# Tuning a nanobody against a Paramecium MORN repeat protein

The target, a MORN repeat protein from Paramecium: MHGQGILEDFLNKTKYIGQFKDGQKDGEGIFKISDQQEIEGTFRNDQPSGKCKERICQVVVENLKKNLIETLEEGEYNNGIKTGVFSSITTSNDLIIQKTKYYENGQLIYEEEDDS

The starting nanobody, numbered sequentially like the target: QVQLVESGGGLVQPGGSLRLSCVDSRSSSVNYYRNWYRQAPGKERELVAALTNIGSTNYADSVKGRFTISRDNAKNTVYLQMRDLKPEDTAVYYCNLRNLFTGKEGPWGQGTQVTVSS

Predicted structure:
């Protein structure tokens, strides 16, 4: 598969919409990892590699009250691994928190809350 | 090199419970589904439960409501809690990692036998 396409895995509930090269995710695309997590950006050899934006959405139910929590993180991936500085925005019903995060080899090393 | 050790199988009566464990001494990867599979005699291996790095879960229809996948990050251990066991749950159960971007799975271990019979 080359060029624009769609690859869906119904068992694991993943979906990729974007560019392909030699049957691999390669170029710009959106990869839905689950109902709660997706990555949009540059792919190479089936993995995020380059600038990407990750969205994580969670519904937390406490005492019959639903809270939607959404985190958007943007930064550099190298062969599927977060590296360097990421910007992060977390929103809930009443709150927005912005952070700067630093990753080495996919591990969060340091973060700080940005001034509002 | 990934080392996977399944345990917790055994013989149990219908309606009983077991908890399977899978220890991965090297697995801290954020890019893997952590999966339980099973294979009954004469049948193909099937996915039973899947857990992503952020806690999303998927189950085969035949086990929904009876089986629960979970993880203890401190012990690098994935569990499969099985309740209300039925004879058709009899199988060898395997733990494996599936790379969520590429879909590739690691080598299969020996598994742990679960036998449900009266």
């Amino acid at each position: 598969m080359h060029g624009q396409g769609i690859l869906e895995d119904f068992l694991n509930k993943t979906k990729y919409i974007g560019q392909f090269k030699d049957g691999q995710k390669d170029g710009e695309g959106i990869f839905k990892i689950s109902d709660q997590q997706e990555i949009e950006g540059t792919f190479r050899n089936d993995q995020p590699s380059g600038k990407c934006k990750e969205r994580i959405c969670q519904v937390v139910v406490e005492n019959l009250k639903k809270n939607l929590i959404e985190t958007l993180e943007e930064g550099e991936y190298n062969n599927g691994i977060k590296t360097g500085v990421f910007s992060s925005i977390t929103t809930s019903n009443d709150l927005i928190i912005q952070k700067t995060k630093y990753y080495e080899n996919g591990q969060l090393i340091y973060e700080e809350e940005d001034d509002s | 090199q990934v080392q996977l050790v399944e345990s917790g199988g055994g013989l149990v009566q219908p309606g009983g419970s077991l908890r399977l464990s899978c220890v991965d001494s090297r697995s801290s990867s954020v890019n893997y589904y952590r999966n339980w599979y099973r294979q009954a005699p004469g049948k193909e291996r099937e996915l039973v439960a899947a857990l992503t790095n952020i806690g999303s879960t998927n189950y085969a229809d035949s086990v929904k409501g009876r089986f629960t996948i979970s993880r203890d990050n401190a012990k690098n251990t994935v569990y499969l809690q099985m309740r209300d066991l039925k004879p058709e749950d009899t199988a060898v159960y395997y733990c494996n990692l599936r790379n969520l971007f590429t879909g590739k799975e690691g080598p299969w271990g020996q598994g742990t036998q679960v036998t449900v019979s009266s």

Every structure and binding outcome here is predicted, not measured.

## Step 1: N31F + S56T + N58T

What do a phenylalanine in CDR1 and two threonines in CDR2 do?

Result: They are predicted to weaken binding sharply, and no reliable pose emerges. In the retained starting design, N31 hydrogen-bonds to the target's G80 backbone, S56 hydrogen-bonds to target Q36, and N58 rests against target K13. Phenylalanine cannot make the first bond, though any swap could be responsible.

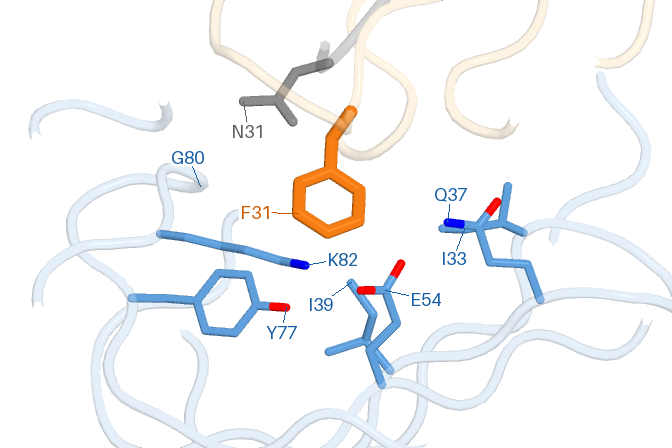
N31F near target I39 and G80, with the old side chain gray, the new one orange and target residues blue. Only one of the repeated predictions is pictured each time, with dashes for its possible hydrogen bonds; the discussion ignores those that don't recur across predictions.

## Step 2: S56N + L100I

How do an amide in CDR2 and a leucine isomer in CDR3 fare?

Result: Predicted binding is improved, making this the incumbent. I100 packs against target I33 as leucine did, while N56 only grazes target Q36 and Q58. Binder R98 also loses its salt bridge to target D9, so the contacts leave the gain unexplained.

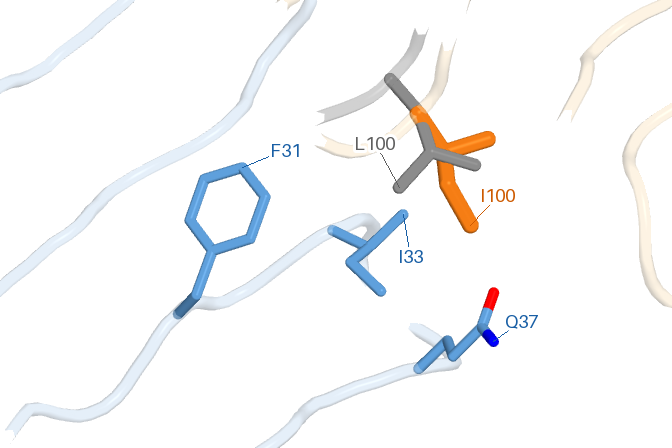
L100I near target F31 and I33.

## Step 3: N31L

What if CDR1's asparagine becomes a similarly sized hydrocarbon?

Result: The predicted effect is strongly negative. Leucine merely brushes target I39 and G80. This lone swap suggests that the hydrogen bond to the target's G80 backbone matters more than filling the space.

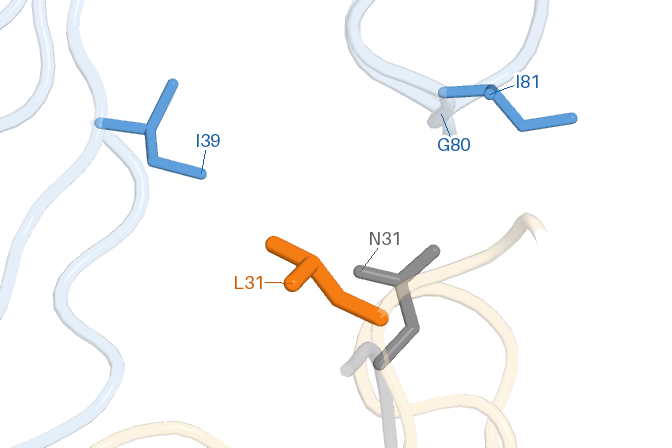
N31L near target I39, G80 and I81.

## Step 4: I54V + R98Y

What follows from trimming a CDR2 side chain and putting a ring in CDR3?

Result: The pair is expected to hurt badly. V54 still packs against target Q37 and I56, and Y98 against target N12. Binder N53 loses its hydrogen bond to target Q37, but two backbone-involving bonds appear, so the contacts hardly explain the drop.

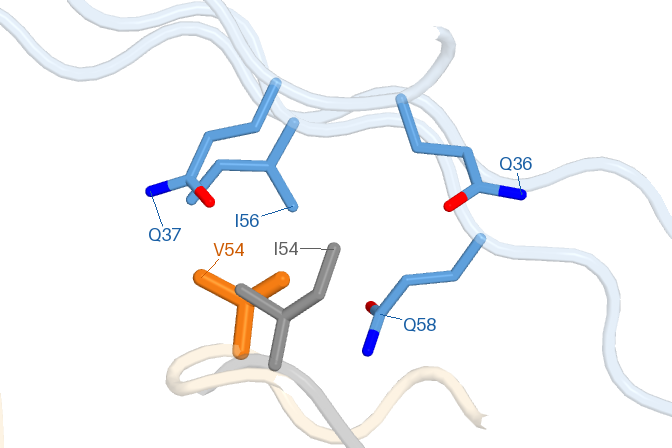
I54V near target Q37, I56 and Q58.

## Step 5: S28W + R98M

How does tryptophan in CDR1 combine with methionine in CDR3?

Result: This is predicted to destabilize the complex severely, leaving no dependable pose. S28 only skimmed target Q107, and R98 lay against target N12. Either the added bulk or the lost charge could be responsible.

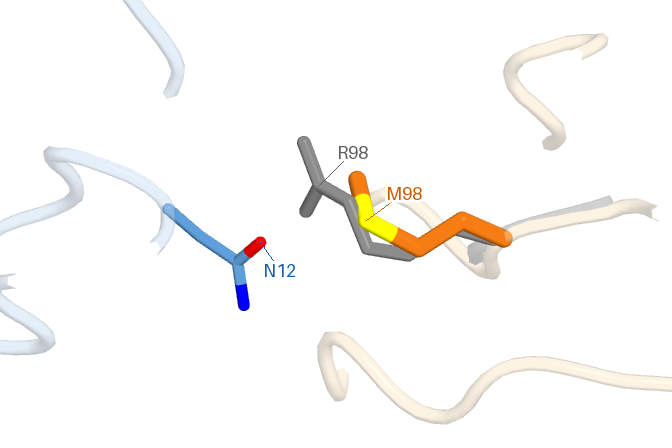
R98M near target N12.

## Step 6: Y33F

What does removing one CDR1 hydroxyl do?

Result: It is predicted to strengthen binding, and joins the incumbent. Tyrosine only grazed target I33 and S34, whereas phenylalanine packs against target N12, T14 and I33. Binder N35 gains a hydrogen bond to target N12, and framework Y37 and L47 meet target L11. Shedding the hydroxyl probably lets this face sit closer.

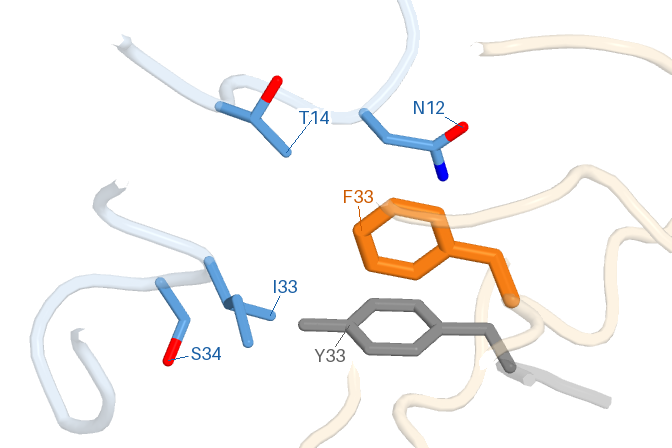
Y33F near target N12, T14 and I33.

## Step 7: F33S + I54S

What happens with serines in both CDR1 and CDR2?

Result: Predicted binding is reduced. S33 hydrogen-bonds to target N12, but the ring's packing goes, as does the framework's hold on target L11. S54 gives up target Q37 and I56. New contacts apparently cannot repay the lost nonpolar surface.

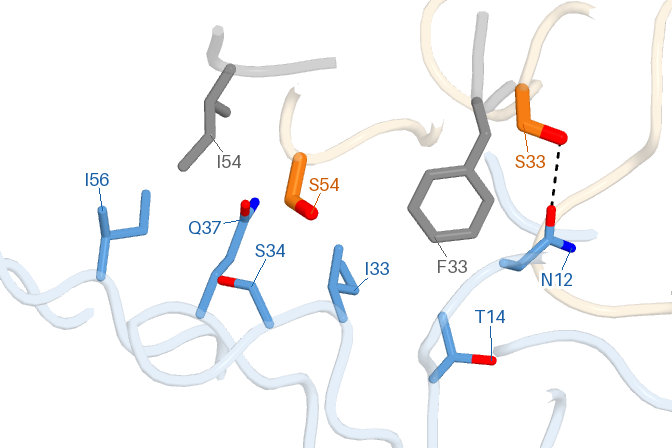
F33S + I54S near target N12, T14, Q37 and I56.

## Step 8: N53R + F101M

How do arginine in CDR2 and methionine in CDR3 perform?

Result: They are predicted to weaken binding greatly. R53 trades a hydrogen bond with target Q37 for a salt bridge with target E54. M101 keeps most of phenylalanine's contacts but loses target I39. A ring may fill this hydrophobic site better, though neither swap is tested alone.

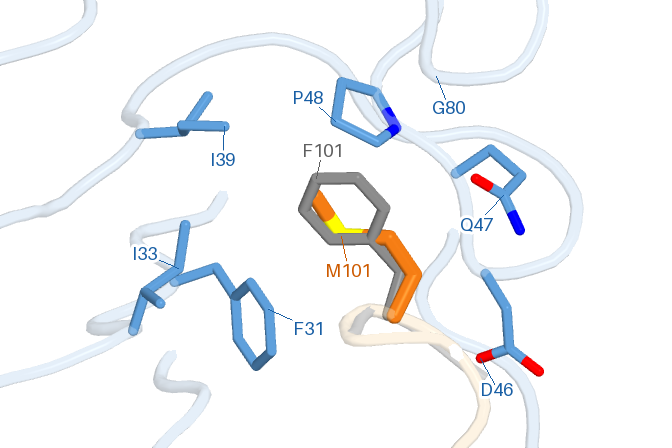
F101M near target F31, I39, Q47 and P48.

## Step 9: V30I + T52D + G103R

What comes of one swap in each CDR?

Result: The trio is predicted to stabilize the complex and is carried forward. None of the old residues touched the target steadily. Now I30 packs against target I81 and G106, R103 lies along target L7 and D9, and D52 grazes target S34 and Q37. The wider footprint plausibly helps, but the credit is shared.

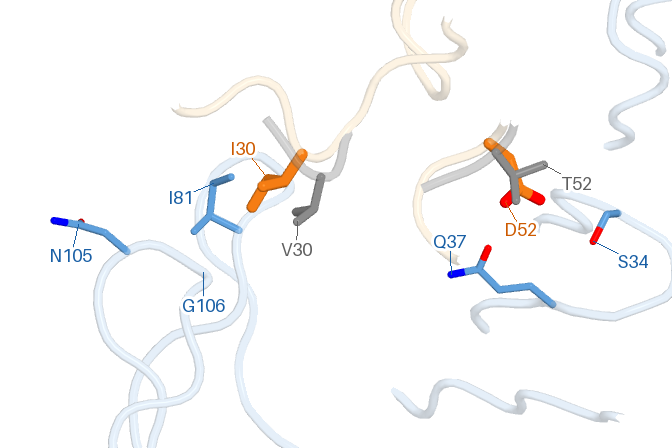
V30I + T52D near target S34, Q37, I81 and G106.

## Step 10: I54M + N56I + R98I

What if all three positions carry new hydrophobic side chains?

Result: The predicted effect is heavily negative, with no trustworthy pose. In the incumbent, I54 packs against target Q37 and I56, and N56 now hydrogen-bonds to target S34 and Q36. R98 again forms a salt bridge with target D9 and hydrogen-bonds to target N12. Isoleucine side chains can make none of these bonds.

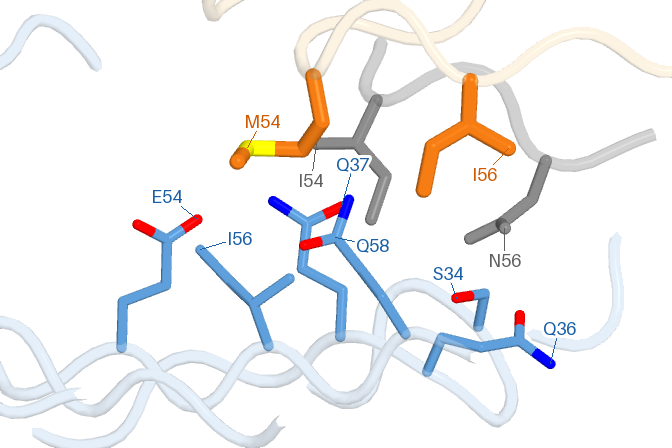
I54M + N56I near target S34, Q36, Q37 and I56.

## Step 11: T102S

What is one CDR3 methyl group worth?

Result: Predicted binding is essentially unchanged, so the incumbent stays. Threonine packs against target Q47, while serine only brushes target D46 and Q47. That packing seems to contribute little.

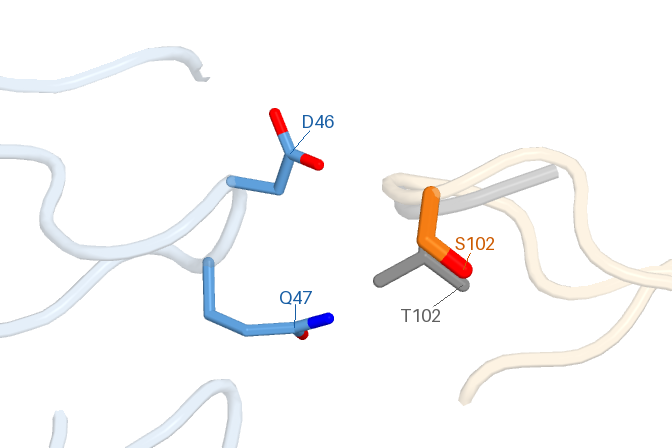
T102S near target D46 and Q47.

## Step 12: Y32L + N53D

How do leucine in CDR1 and aspartate in CDR2 compare?

Result: The predicted effect is about neutral, and neither is kept. Binder position 32 has no steady contact either way, and N53 by now only grazed target Q37, so there was probably little to lose.

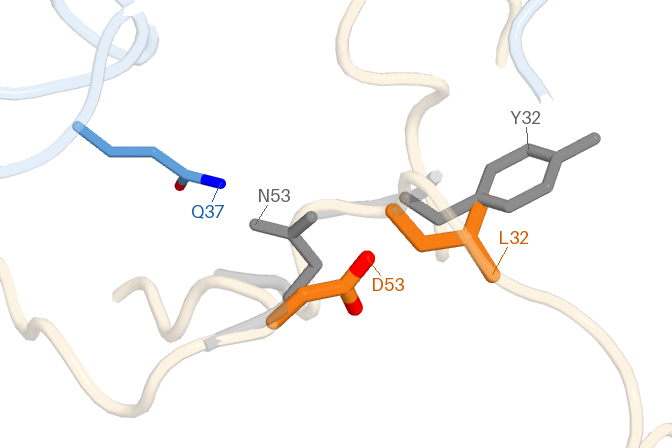
Y32L + N53D near target Q37.

## Step 13: R98A

What happens when this CDR3 arginine shrinks to alanine?

Result: It is predicted to destabilize the complex greatly. The salt bridge to target D9, hydrogen bond to target N12 and packing on target L11 all vanish. The pose shifts, pulling binder F33 off target N12 and T14. Arginine's reach and charge appear to anchor this face.

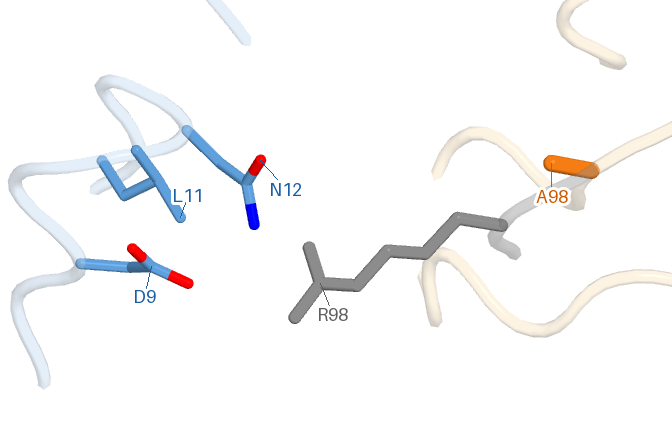
R98A near target D9, L11 and N12.

## Step 14: F33I + R98P

What about isoleucine in CDR1 with proline in CDR3?

Result: These are expected to hurt substantially. Neither holds a steady contact, the nanobody shifts, and its framework leaves target L11. Both original residues engaged target N12, so the pair probably undermines the same patch twice.

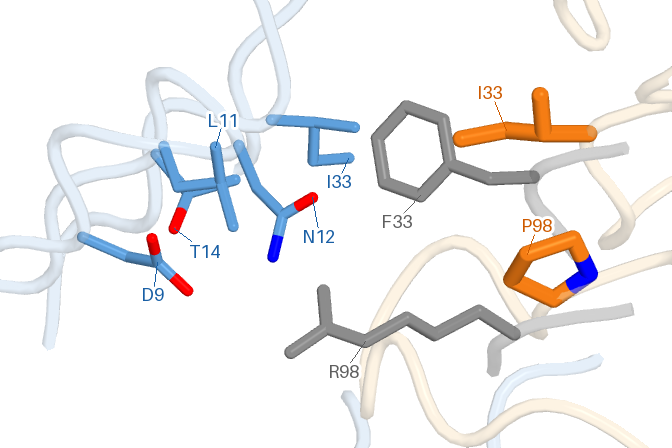
F33I + R98P near target D9, L11, N12 and T14.

## Step 15: F33R + N53D + E105T

How does redistributing charge across the three CDRs play out?

Result: Predicted binding is sharply reduced. In a shifted pose, R33 finds no steady partner, and T105 loses glutamate's light touch on target L11. D53 hydrogen-bonds to target Q37 but nears the like-charged target E54. Since N53D was tolerated in step 12, the missing ring is the likelier cause.

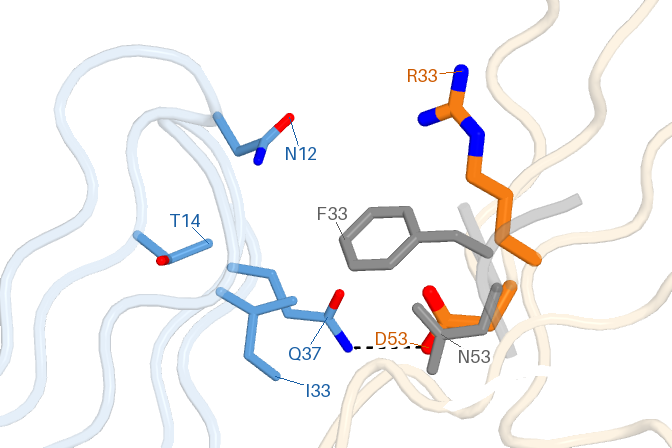
F33R + N53D near target N12, T14 and Q37.

## Step 16: N58Y + R98G + F101Y

What do two tyrosines and a glycine bring to CDR2 and CDR3?

Result: They are predicted to weaken binding severely. The pose moves, and neither Y58 nor G98 touches the target steadily. Y101 still packs against target F31 and P48 but loses the backbone hydrogen bond to target K25. Given step 13, removing the arginine may suffice to explain this.

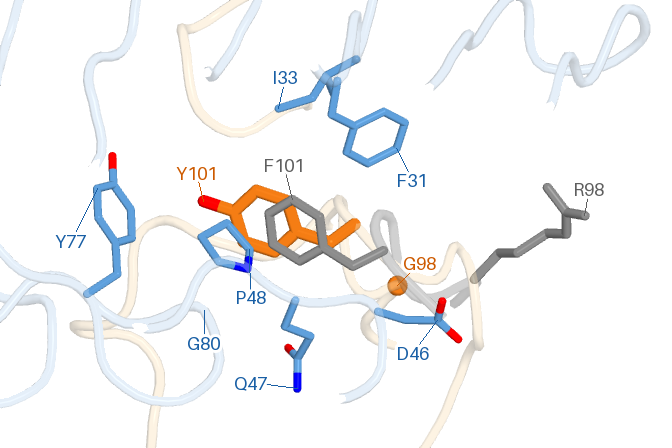
R98G + F101Y near target F31, I33 and P48.

## Step 17: N31R + I100L

How does arginine in CDR1 pair with restoring CDR3's leucine?

Result: The predicted effect is steeply negative, and no convincing pose forms. N31 bonded to the target's G80 backbone, and I100 packed against target F31 and I33. Leucine gave a pose in the starting design, so suspicion falls on arginine, perhaps too long for asparagine's place.

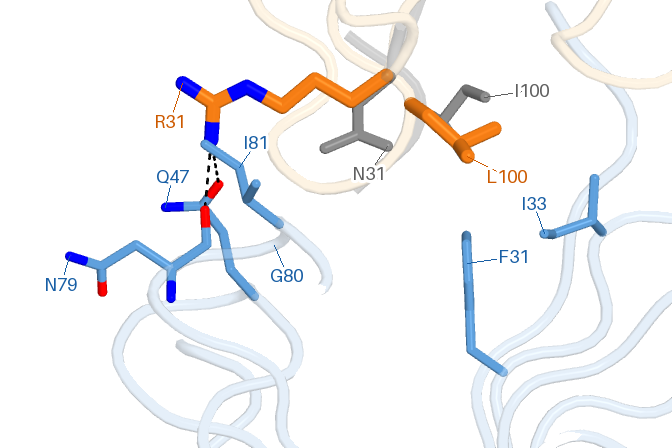
N31R + I100L near target F31, I33 and G80.

## Step 18: F33T

What does threonine alone do at this CDR1 position?

Result: It is expected to hurt a great deal. Threonine makes no steady contact and the pose shifts, costing binder N35 its bond to target N12 and the framework its packing on target L11. The ring seems to hold these neighbors in place.

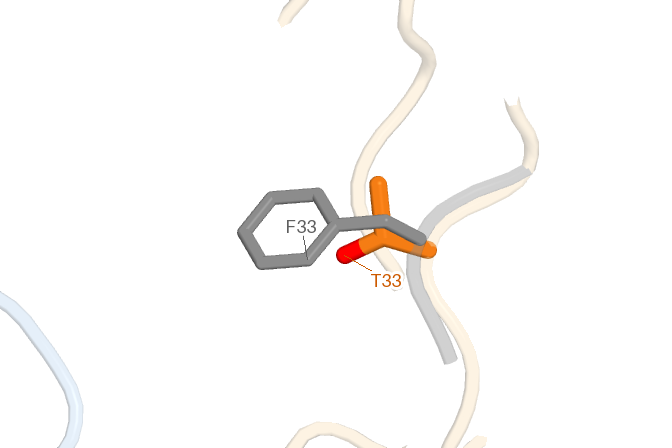
F33T, with the old binder laid onto the new pose and no target residue close enough to draw.

## Step 19: I54N + I100Y

What about asparagine and tyrosine in place of two isoleucines?

Result: Predicted binding is about the same, and the incumbent stands. N54 only skims target Q37 and I56, while Y100 keeps target I33 but loses target F31. Both positions may be tolerant, or the swaps may offset each other.

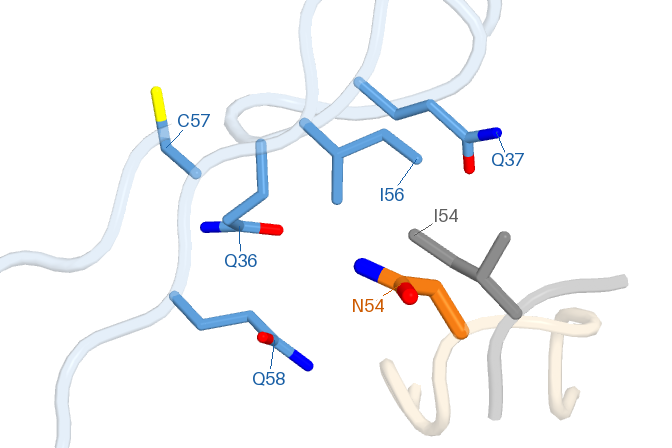
I54N near target Q37 and I56.

## What the predictions favor

The best design comes from step 9 and carries V30I + Y33F + T52D + S56N + L100I + G103R. It has a confidently modelled interface and far better predicted binding than the start.

Its sequence: QVQLVESGGGLVQPGGSLRLSCVDSRSSSINYFRNWYRQAPGKERELVAALDNIGNTNYADSVKGRFTISRDNAKNTVYLQMRDLKPEDTAVYYCNLRNIFTRKEGPWGQGTQVTVSS

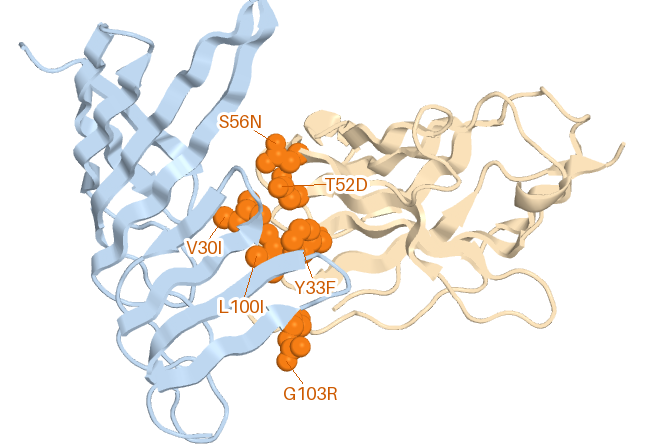
The final complex, target pale blue and binder pale orange, with side chains that differ from the start as orange spheres.

Single swaps give the firmest lessons. The predictions favor asparagine at binder position 31 to bond with the target's G80 backbone, phenylalanine at 33 against target N12 and T14, and arginine at 98 to reach target D9, L11 and N12. Binder N35, Y37 and L47 complete that last patch.

With less direct evidence, they favor binder F101 against target F31, I39 and P48, hydrophobic I30 and I100, hydrogen-bonding N56 by target S34 and Q36, and the long R103 along target L7 and D9. Binder positions 32 and 102 look forgiving.

The predictions argue against hydrophobic or long residues at binder position 31, nonaromatic ones at 33, and any tested replacement of R98, even when new contacts appear elsewhere.